A binder for this patch of the target had to solve a mixed problem. Leucines on two helices (L66, L69 and L110) offered greasy surface, but charged side chains surrounded them: K103, E106, R111, K113 and E115 on or beside the helices, and E3, K5 and E6 in the loop near the target's N-terminus. A binder therefore had to bury oily surface without stranding charge or crowding the helices. The target was a GDSL-type esterase/lipase family protein from Bacillales, and the sequence used may be only one domain of it. The binder was a minibinder of 73 residues. Nothing described here was made or tested in a laboratory: the structures and the binding outcomes alike were computed.

The target sequence was: MSETKENVEFLSIPMYKSRMSLFEVLPILKKGVVFVGDSLTQRNHWQEFFPAQTVLNRGIDSDRSLGVLSRLDHIVSLEPRKIFLMIGINDINDKRDIERIQKNYEAIILRIKSELPATELYIQSVLPVNNSVYNHPINNKDVKTLNMKLAELAERNTVKFIDIYPHVLKENELDEKYTVDGCHLSGQGYAAWIDFIKEYVNEIV

The starting binder sequence was: VNREKLAAILEALYDGDRERARELASELPGATVRMNSDGTASVEFEGKTYFADLADLQIVLAEAIMERRRLER

Folding the sequences together gives this model.
């Protein structure tokens, strides 16, 4: 089903407004490594894993691809050296059409390439959920489908795709040691995520 | 130049300024502004449909920037 009318009601929820108001008063630290995404991104202490880098956390709990696109001017204003993007699980939870998610990603990629040609953009696969131990409403088949489309989009645009998804699985679900509720990560889950991306974060470009 | 004009039309439609959008469209030959039955708006140009939504607006804006840079080389 194709959605032809844009729904931006999420811009009015308190968490989105609260985080955006904080970003507006933070000092502008240019040339850093910026992590963009939802609660998985917001809840991690990225700087402590990367003490030699200037790291900026721009995750917003419950965010979705359109929310990232809506605040992209802020991300661009940081003139980042690197951007690590993981977004889409909440789009899937909202039953958003995969084509709409792809279109938002395409817009994000093209905006960054046009306005920040020196910035390295890394698209990270959306992580699976665990529905075997926890009763989570998201179907990993939809997550896999989105990730296939993101990999194709990244390749088409000469953008790096980091495929973390298969490496956190056990029996086709997010390994229960990596999660506390079937979606949000344990400390071990974050350590596994860091292990896959640290080489890209630390690479001198 | 045509990408910049297309972006301006889409931006006006996105902002809800229909009169301005039609005025701008009159300056881009072949552009047709549509007010769709579901309340959305779009522009038909060069055989493609561009919706007045955030993604299409930002895509066309990015393409206009890249076109300008290519011409300045």
């Amino acid at each position: 089903m194709s959605e032809t009318k844009e729904n931006v009601e999420f811009l009015s929820i308190p968490m989105y407004k609260s985080r955006m108001s904080l970003f507006e008063v933070l000092p502008i630290l240019k040339k850093g490594v910026v992590f963009v995404g939802d609660s998985l991104t917001q809840r991690n202490h990225w700087q402590e894993f990367f003490p030699a880098q200037t790291v900026l956390n721009r995750g917003i709990d419950s965010d979705r691809s359109l929310g990232v696109l809506s605040r992209l001017d802020h991300i661009v204003s940081l003139e980042p050296r690197k951007i690590f993007l993981m977004i889409g699980i909440n789009d899937i939870n909202d039953k958003r059409d995969i084509e709409r998610i792809q279109k938002n990603y395409e817009a994000i990629i093209l905006r960054i390439k046009s306005e920040l040609p020196a910035t390295e953009l890394y698209i990270q696969s959306v992580l699976p959920v665990n529905n075997s131990v926890y009763n989570h409403p998201i179907n990993n088949k939809d997550v896999k489908t989105l990730n296939m489309k993101l990999a194709e989009l990244a390749e088409r645009n000469t953008v790096k795709f980091i495929d973390i998804y298969p490496h956190v699985l056990k029996e086709n679900e997010l390994d229960e040691k990596y999660t506390v509720d079937g979606c949000h990560l344990s400390g071990q889950g974050y350590a596994a995520w860091i292990d896959f991306i640290k080489e890209y974060v630390n690479e001198i470009v | 130049v045509n990408r910049e004009k297309l972006a301006a039309i889409l931006e006006a439609l996105y902002d809800g300024d229909r009169e301005r959008a039609r005025e701008l469209a009159s300056e881009l030959p072949g552009a047709t502004v549509r007010m769709n039955s579901d309340g959305t708006a779009s522009v038909e140009f060069e055989g493609k449909t561009y919706f007045a939504d955030l993604a299409d607006l930002q895509i066309v804006l990015a393409e206009a920037i890249m076109e300008r840079r290519r011409l300045e080389r």

The starting design was the first parent, and modelling gave it no placement on the target that could be trusted. The first trial made the mutation A62G in the binder's third helix. With no reliable pose, the contacts of A62 could not be stated. The predicted binding outlook for A62G was negative, and the parent was retained. G62 had no trustworthy placement either. Glycine loosens helices, which may have contributed.

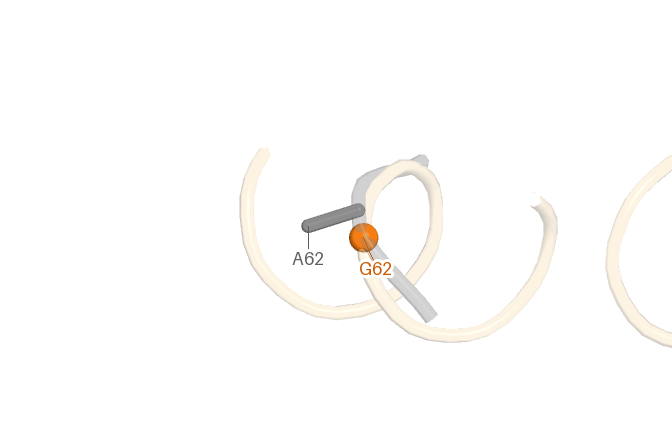
The binder mutation A62G, with the old side chain in gray and the new residue in orange, the old binder being laid onto the new pose; no residue of the target, which is colored blue, lies close enough to be drawn. Only one of the repeated predictions is pictured each time, with dashes for its possible hydrogen bonds; only those that persist from model to model count as bonds in the text.

The second trial combined D15E, in the binder's first helix, with T40S, in its second strand. The contacts of D15 and T40 were likewise unknown. The sequence containing D15E/T40S was predicted to bind the target far more tightly, and it became the parent. A usable pose now emerged, yet neither E15 nor S40 held a lasting contact with the target. The contacts therefore did not explain the gain, nor could it be assigned to either mutation.

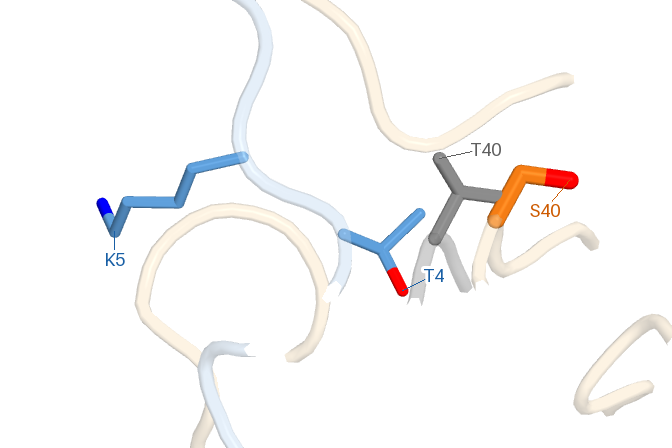
The binder mutation T40S, shown with target residues T4 and K5.

The third trial made A41N, next door in the second strand. A41 had no lasting contact with the target. The way I see it, A41N was a non-event for predicted binding, and the parent stayed in place. N41 made no lasting contact either, which fits a position that does not face the target.

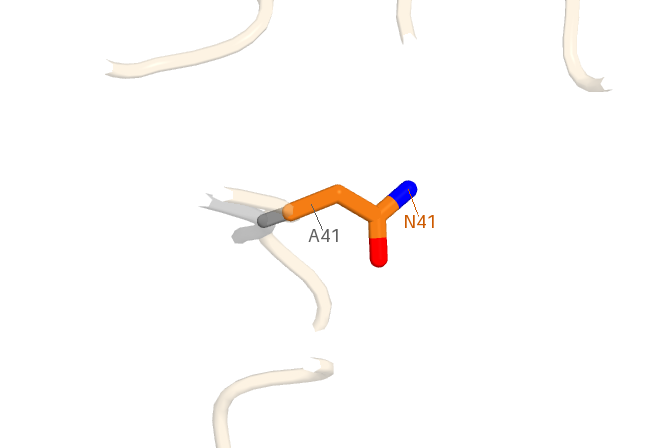
The binder mutation A41N, with no target residue close enough to be drawn.

The fourth trial joined S40M to F51E, in the binder's third strand. S40 touched nothing consistently, while F51 only grazed the target's K103. The predicted binding outlook for S40M/F51E was negative, and the parent was kept. The pose shifted, M40 and E51 found no stable partners, and binder residues L54 and Q58 lost their packing against the target's L66, L69 and S70. Glutamate could in principle attract K103, but no such contact formed. The two mutations were not separated.

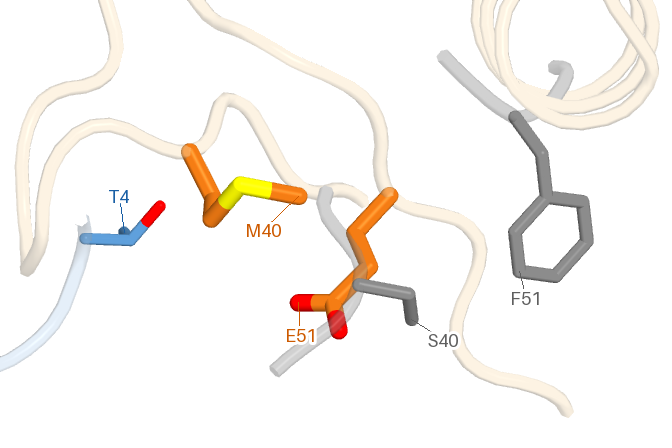
The binder mutations S40M and F51E, with the old binder laid onto the new pose and target residue T4 drawn.

The fifth trial paired G16S, in a binder loop, with A55L, in the third helix. G16 lightly touched the target's M1, and A55 packed against K103. The sequence containing G16S/A55L was predicted to bind the target more loosely, so the parent did not change. The binder settled in a different pose, where S16 had no lasting contact and L55 lay against the target's A151 and E155. Leucine's extra bulk may not have suited the space beside K103, although G16S could also have played a part.

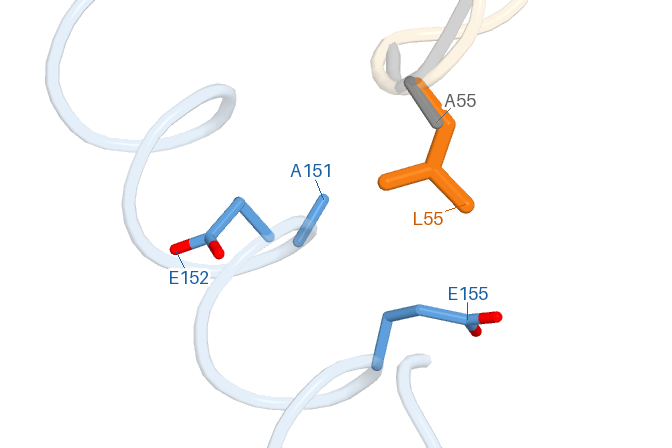
The binder mutation A55L, with the old binder laid onto the new pose and target residues A151, E152 and E155 drawn.

The sixth trial combined D38G, in a loop, with Q58T, in the third helix. D38 had no steady target contact. Q58 packed on the target's L69 and R111, and its side chain hydrogen-bonded to R111 and to the backbone of L69. The way I see it, D38G/Q58T was a large gain for predicted binding, and the pair was carried forward as the parent. T58 gave up those hydrogen bonds but packed on L69, A107 and R111. G38 lightly touched E3, T4 and K5, while binder residues N36 and S40 gained contacts with E3 and S2. Removing the negative charge of D38 near E3 may have helped, but the two mutations were never tried apart.

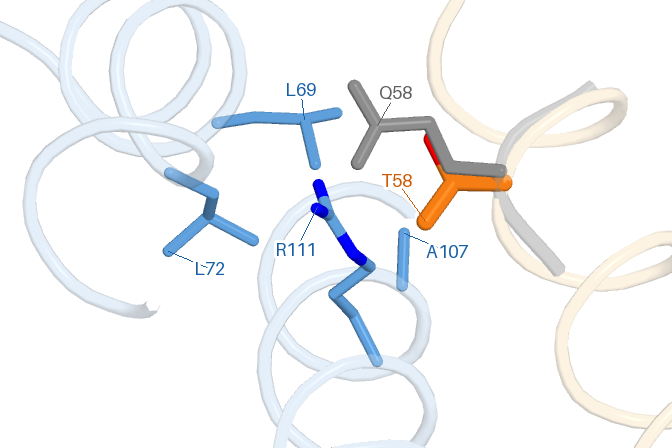
The binder mutation Q58T, shown with target residues L69, L72, A107 and R111.

The seventh trial made A62F. In the new parent, A62 packed against the target's L110. The predicted binding outlook for A62F was strongly negative, and the parent remained. No reliable pose was left from which to read the contacts of F62. The ring may simply have been too large for the space that alanine occupied.

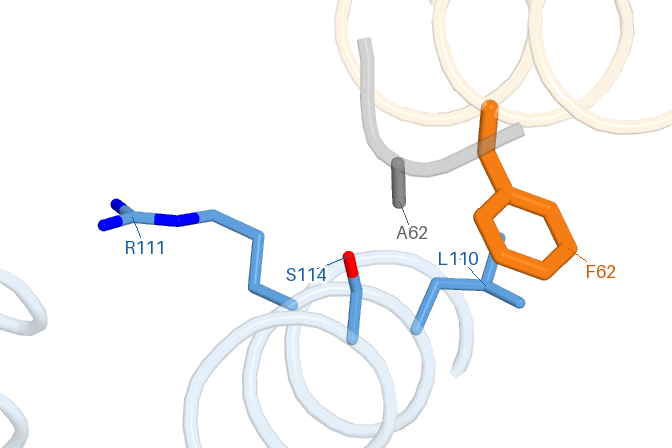
The binder mutation A62F, shown with target residues L110, R111 and S114.

The eighth trial placed I59V and A62P together in the third helix. I59 packed on the target's K103, E106, A107 and L110, and A62 on L110. The sequence containing I59V/A62P was predicted to bind the target far more loosely, and the parent was not replaced. The confident pose disappeared. Proline disrupts helices, which makes A62P a plausible cause, but the pair leaves the effect of I59V unknown.

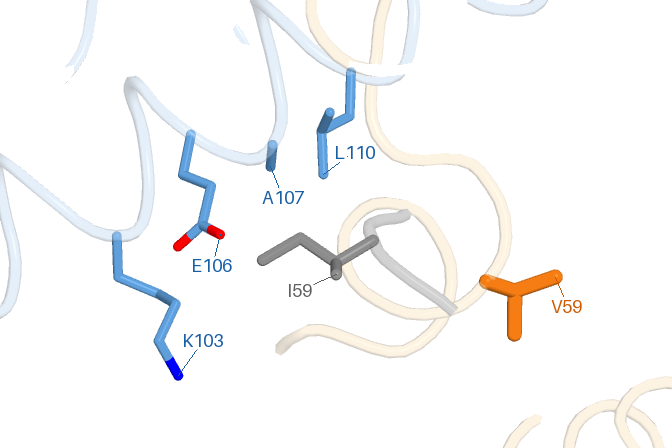
The binder mutation I59V, with the variant laid onto the earlier design's pose and target residues K103, E106, A107 and L110 drawn.

The ninth trial combined A62V with R69F, further along the same helix. A62 packed on L110, and the side chain of R69 hydrogen-bonded to the backbone of the target's S114. The way I see it, A62V/R69F was a heavy loss for predicted binding, and the parent stood. Neither V62 nor F69 could be placed with confidence. Phenylalanine cannot replace arginine's hydrogen bond, which may account for part of the loss; the share due to A62V is unknown.

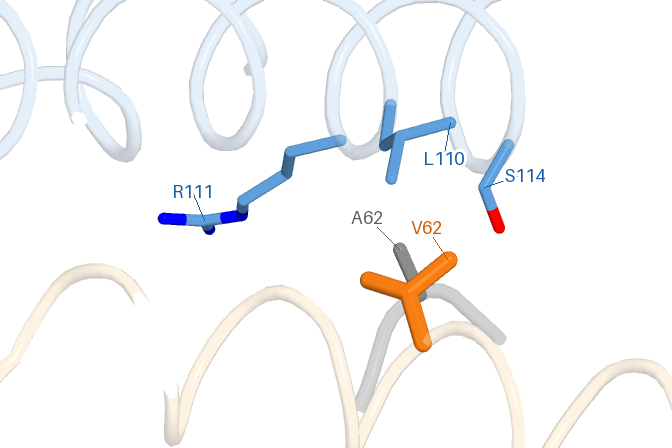
The binder mutation A62V, shown with target residues L110, R111 and S114.

The tenth trial joined F51Y to L54Q, at the start of the third helix. F51 now packed on the target's S2 and E3. L54 packed on L66, L69 and S70, and its backbone hydrogen-bonded to E6. The predicted binding outlook for F51Y/L54Q was strongly negative, and the parent was unchanged. No trustworthy pose survived. Putting a polar glutamine against leucines is a likely weakness, though F51Y cannot be cleared of blame.

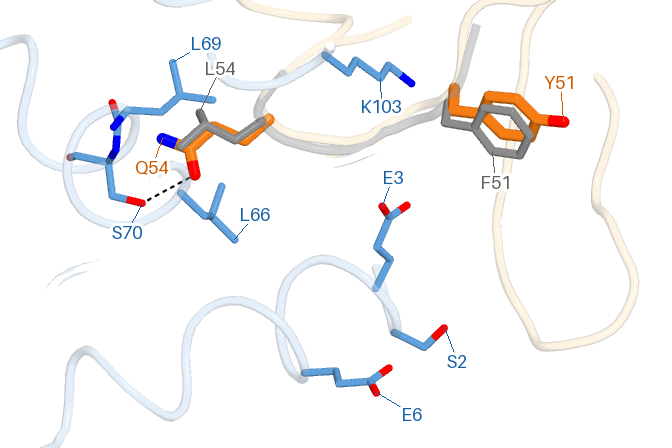
The binder mutations F51Y and L54Q, shown with target residues S2, E3, E6, L66, L69, S70 and K103.

The eleventh trial made Y14F in the first helix, where Y14 only grazed the target's E6. The sequence containing Y14F was predicted to bind the target with essentially unchanged tightness, and the parent was kept. F14 grazed E6 in the same way, so the tyrosine hydroxyl probably mattered little. The contacts of N36 and S40 with S2 and E3 were missing from this model, without a matching change in the prediction.

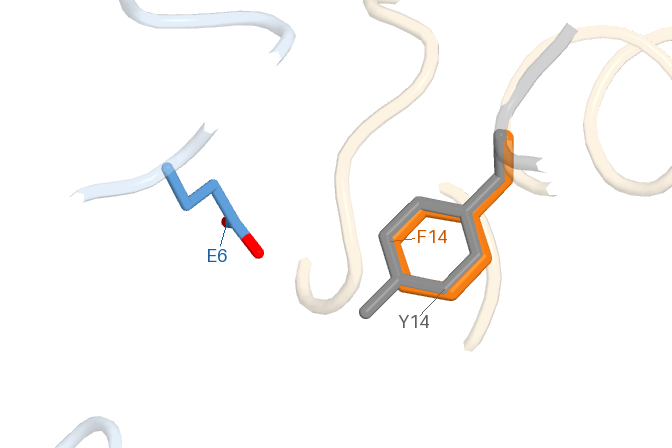
The binder mutation Y14F, shown with target residue E6.

The twelfth trial returned to the position beside K103 with A55R. A55 packed on that lysine. The way I see it, A55R was a severe loss for predicted binding, and the parent held its place. R55 had no confident placement. As with leucine here, the larger side chain may not have fitted.

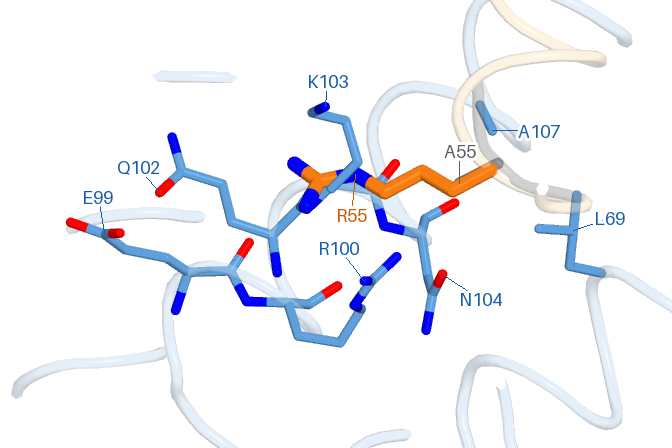
The binder mutation A55R, with the variant laid onto the earlier design's pose and target residues L69, E99, R100, Q102, K103, N104 and A107 drawn.

The thirteenth trial made L61K in the third helix, at a residue with no steady target contact. The predicted binding outlook for L61K was positive, a plain improvement, and it became the parent. K61 did not touch the target consistently either. Elsewhere, the binder's D56 now packed on K103, but the contacts do not show how L61K would have caused this.

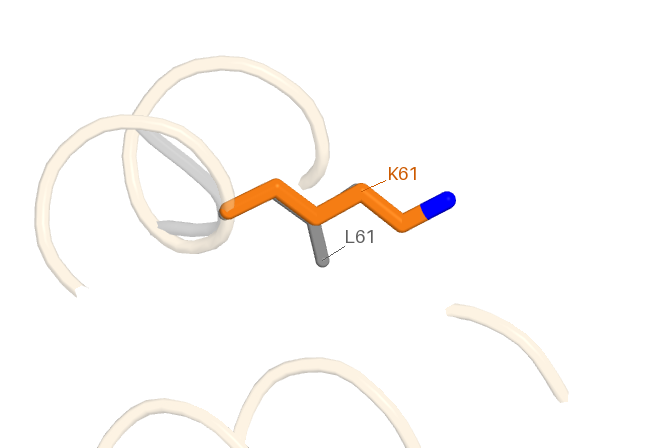
The binder mutation L61K, with no target residue close enough to be drawn.

The fourteenth trial made A62L, again where A62 packed on L110. The sequence containing A62L was predicted to bind the target more loosely, and the parent was retained. L62 reached both L110 and R111, and G39 gained a backbone hydrogen bond with E3. However, D56 lost K103, T58 lost L69 and I65 lost S114. The added bulk may have displaced these neighbors.

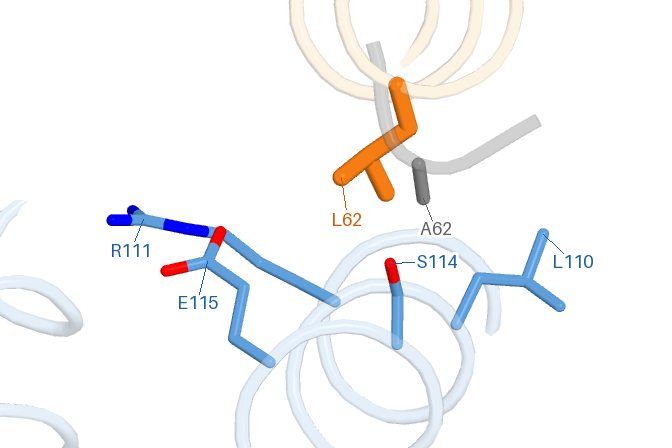
The binder mutation A62L, shown with target residues L110, R111, S114 and E115.

The fifteenth trial made F51W, where F51 packed on S2 and E3. The way I see it, F51W was a non-event for predicted binding, and the parent continued. W51 packed on the same two residues, presumably because it too is large and aromatic. S40 gained packing on T4 but lost its backbone-to-backbone hydrogen bond with E3.

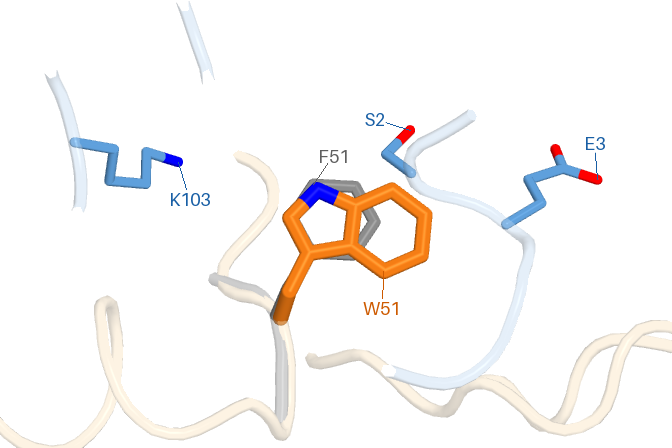
The binder mutation F51W, shown with target residues S2, E3 and K103.

The sixteenth trial combined F51D with T58Y. F51 packed on S2 and E3, and T58 on L69, A107 and R111. The predicted binding outlook for F51D/T58Y was negative, and the parent was not displaced. D51 formed a salt bridge with K103, and Y58 kept L69 and R111 but lost A107. The new salt bridge apparently did not make up for the packing that was lost, though the pair does not show which mutation cost more.

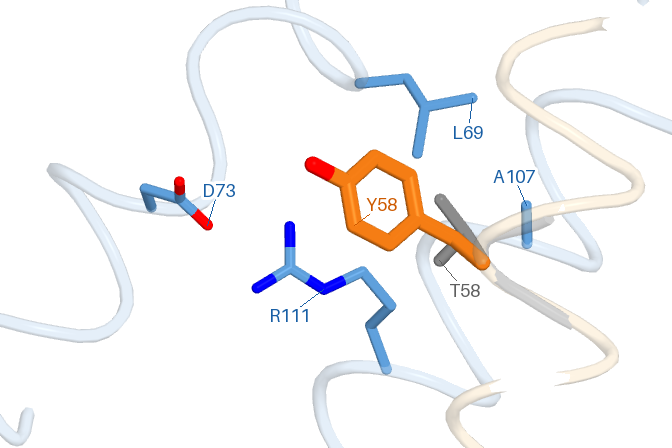
The binder mutation T58Y, shown with target residues L69, D73, A107 and R111.

The best design was thus the parent established by L61K, which carried D15E, T40S, D38G, Q58T and L61K and was predicted to bind far more tightly than the starting design.

The final binder sequence was: VNREKLAAILEALYEGDRERARELASELPGATVRMNSGGSASVEFEGKTYFADLADLTIVKAEAIMERRRLER

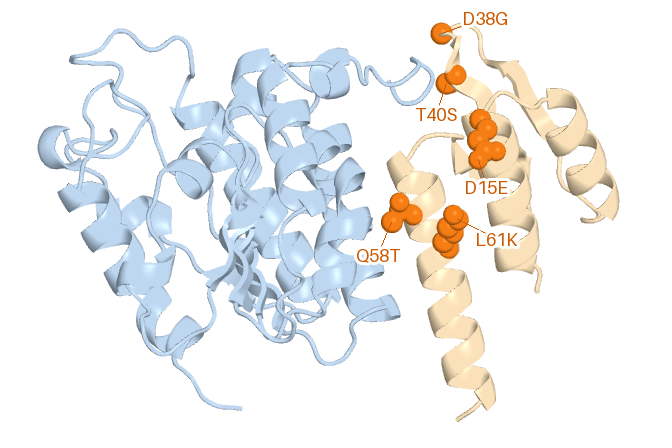
The whole final complex, with the target in pale blue, the binder in pale orange and the side chains that differ from the start as orange spheres.

Taken together, the predictions favored a binder whose third helix lay closely against the target's helices. L54 supplied greasy contact with L66, L69 and S70, and I59 did the same along A107 and L110; the only substitutions tried at either came in pairs, so their individual importance remains an inference. A62, against L110, was best left as alanine: glycine, leucine and phenylalanine each lost on their own, and valine and proline lost in company. A55, beside K103, also favored a small side chain, since arginine failed alone and leucine failed alongside G16S. At position 58, threonine fitted against L69, A107 and R111, although its benefit was never separated from that of D38G.

Near the target's N-terminal loop, position 51 favored a large aromatic side chain over S2 and E3. Tryptophan matched phenylalanine, whereas the acidic replacements lost, though always in pairs. N36 and S40 added contacts with E3. The acids D53 and D56 suited the positive K103, and R69 reached the backbone of S114, but the two acids were never varied and R69 was changed only together with A62. The predictions advise against bulk at positions 55 and 62, and more tentatively against polar groups facing the leucines. They also suggest that residues away from the interface deserve attention, since L61K helped without touching the target.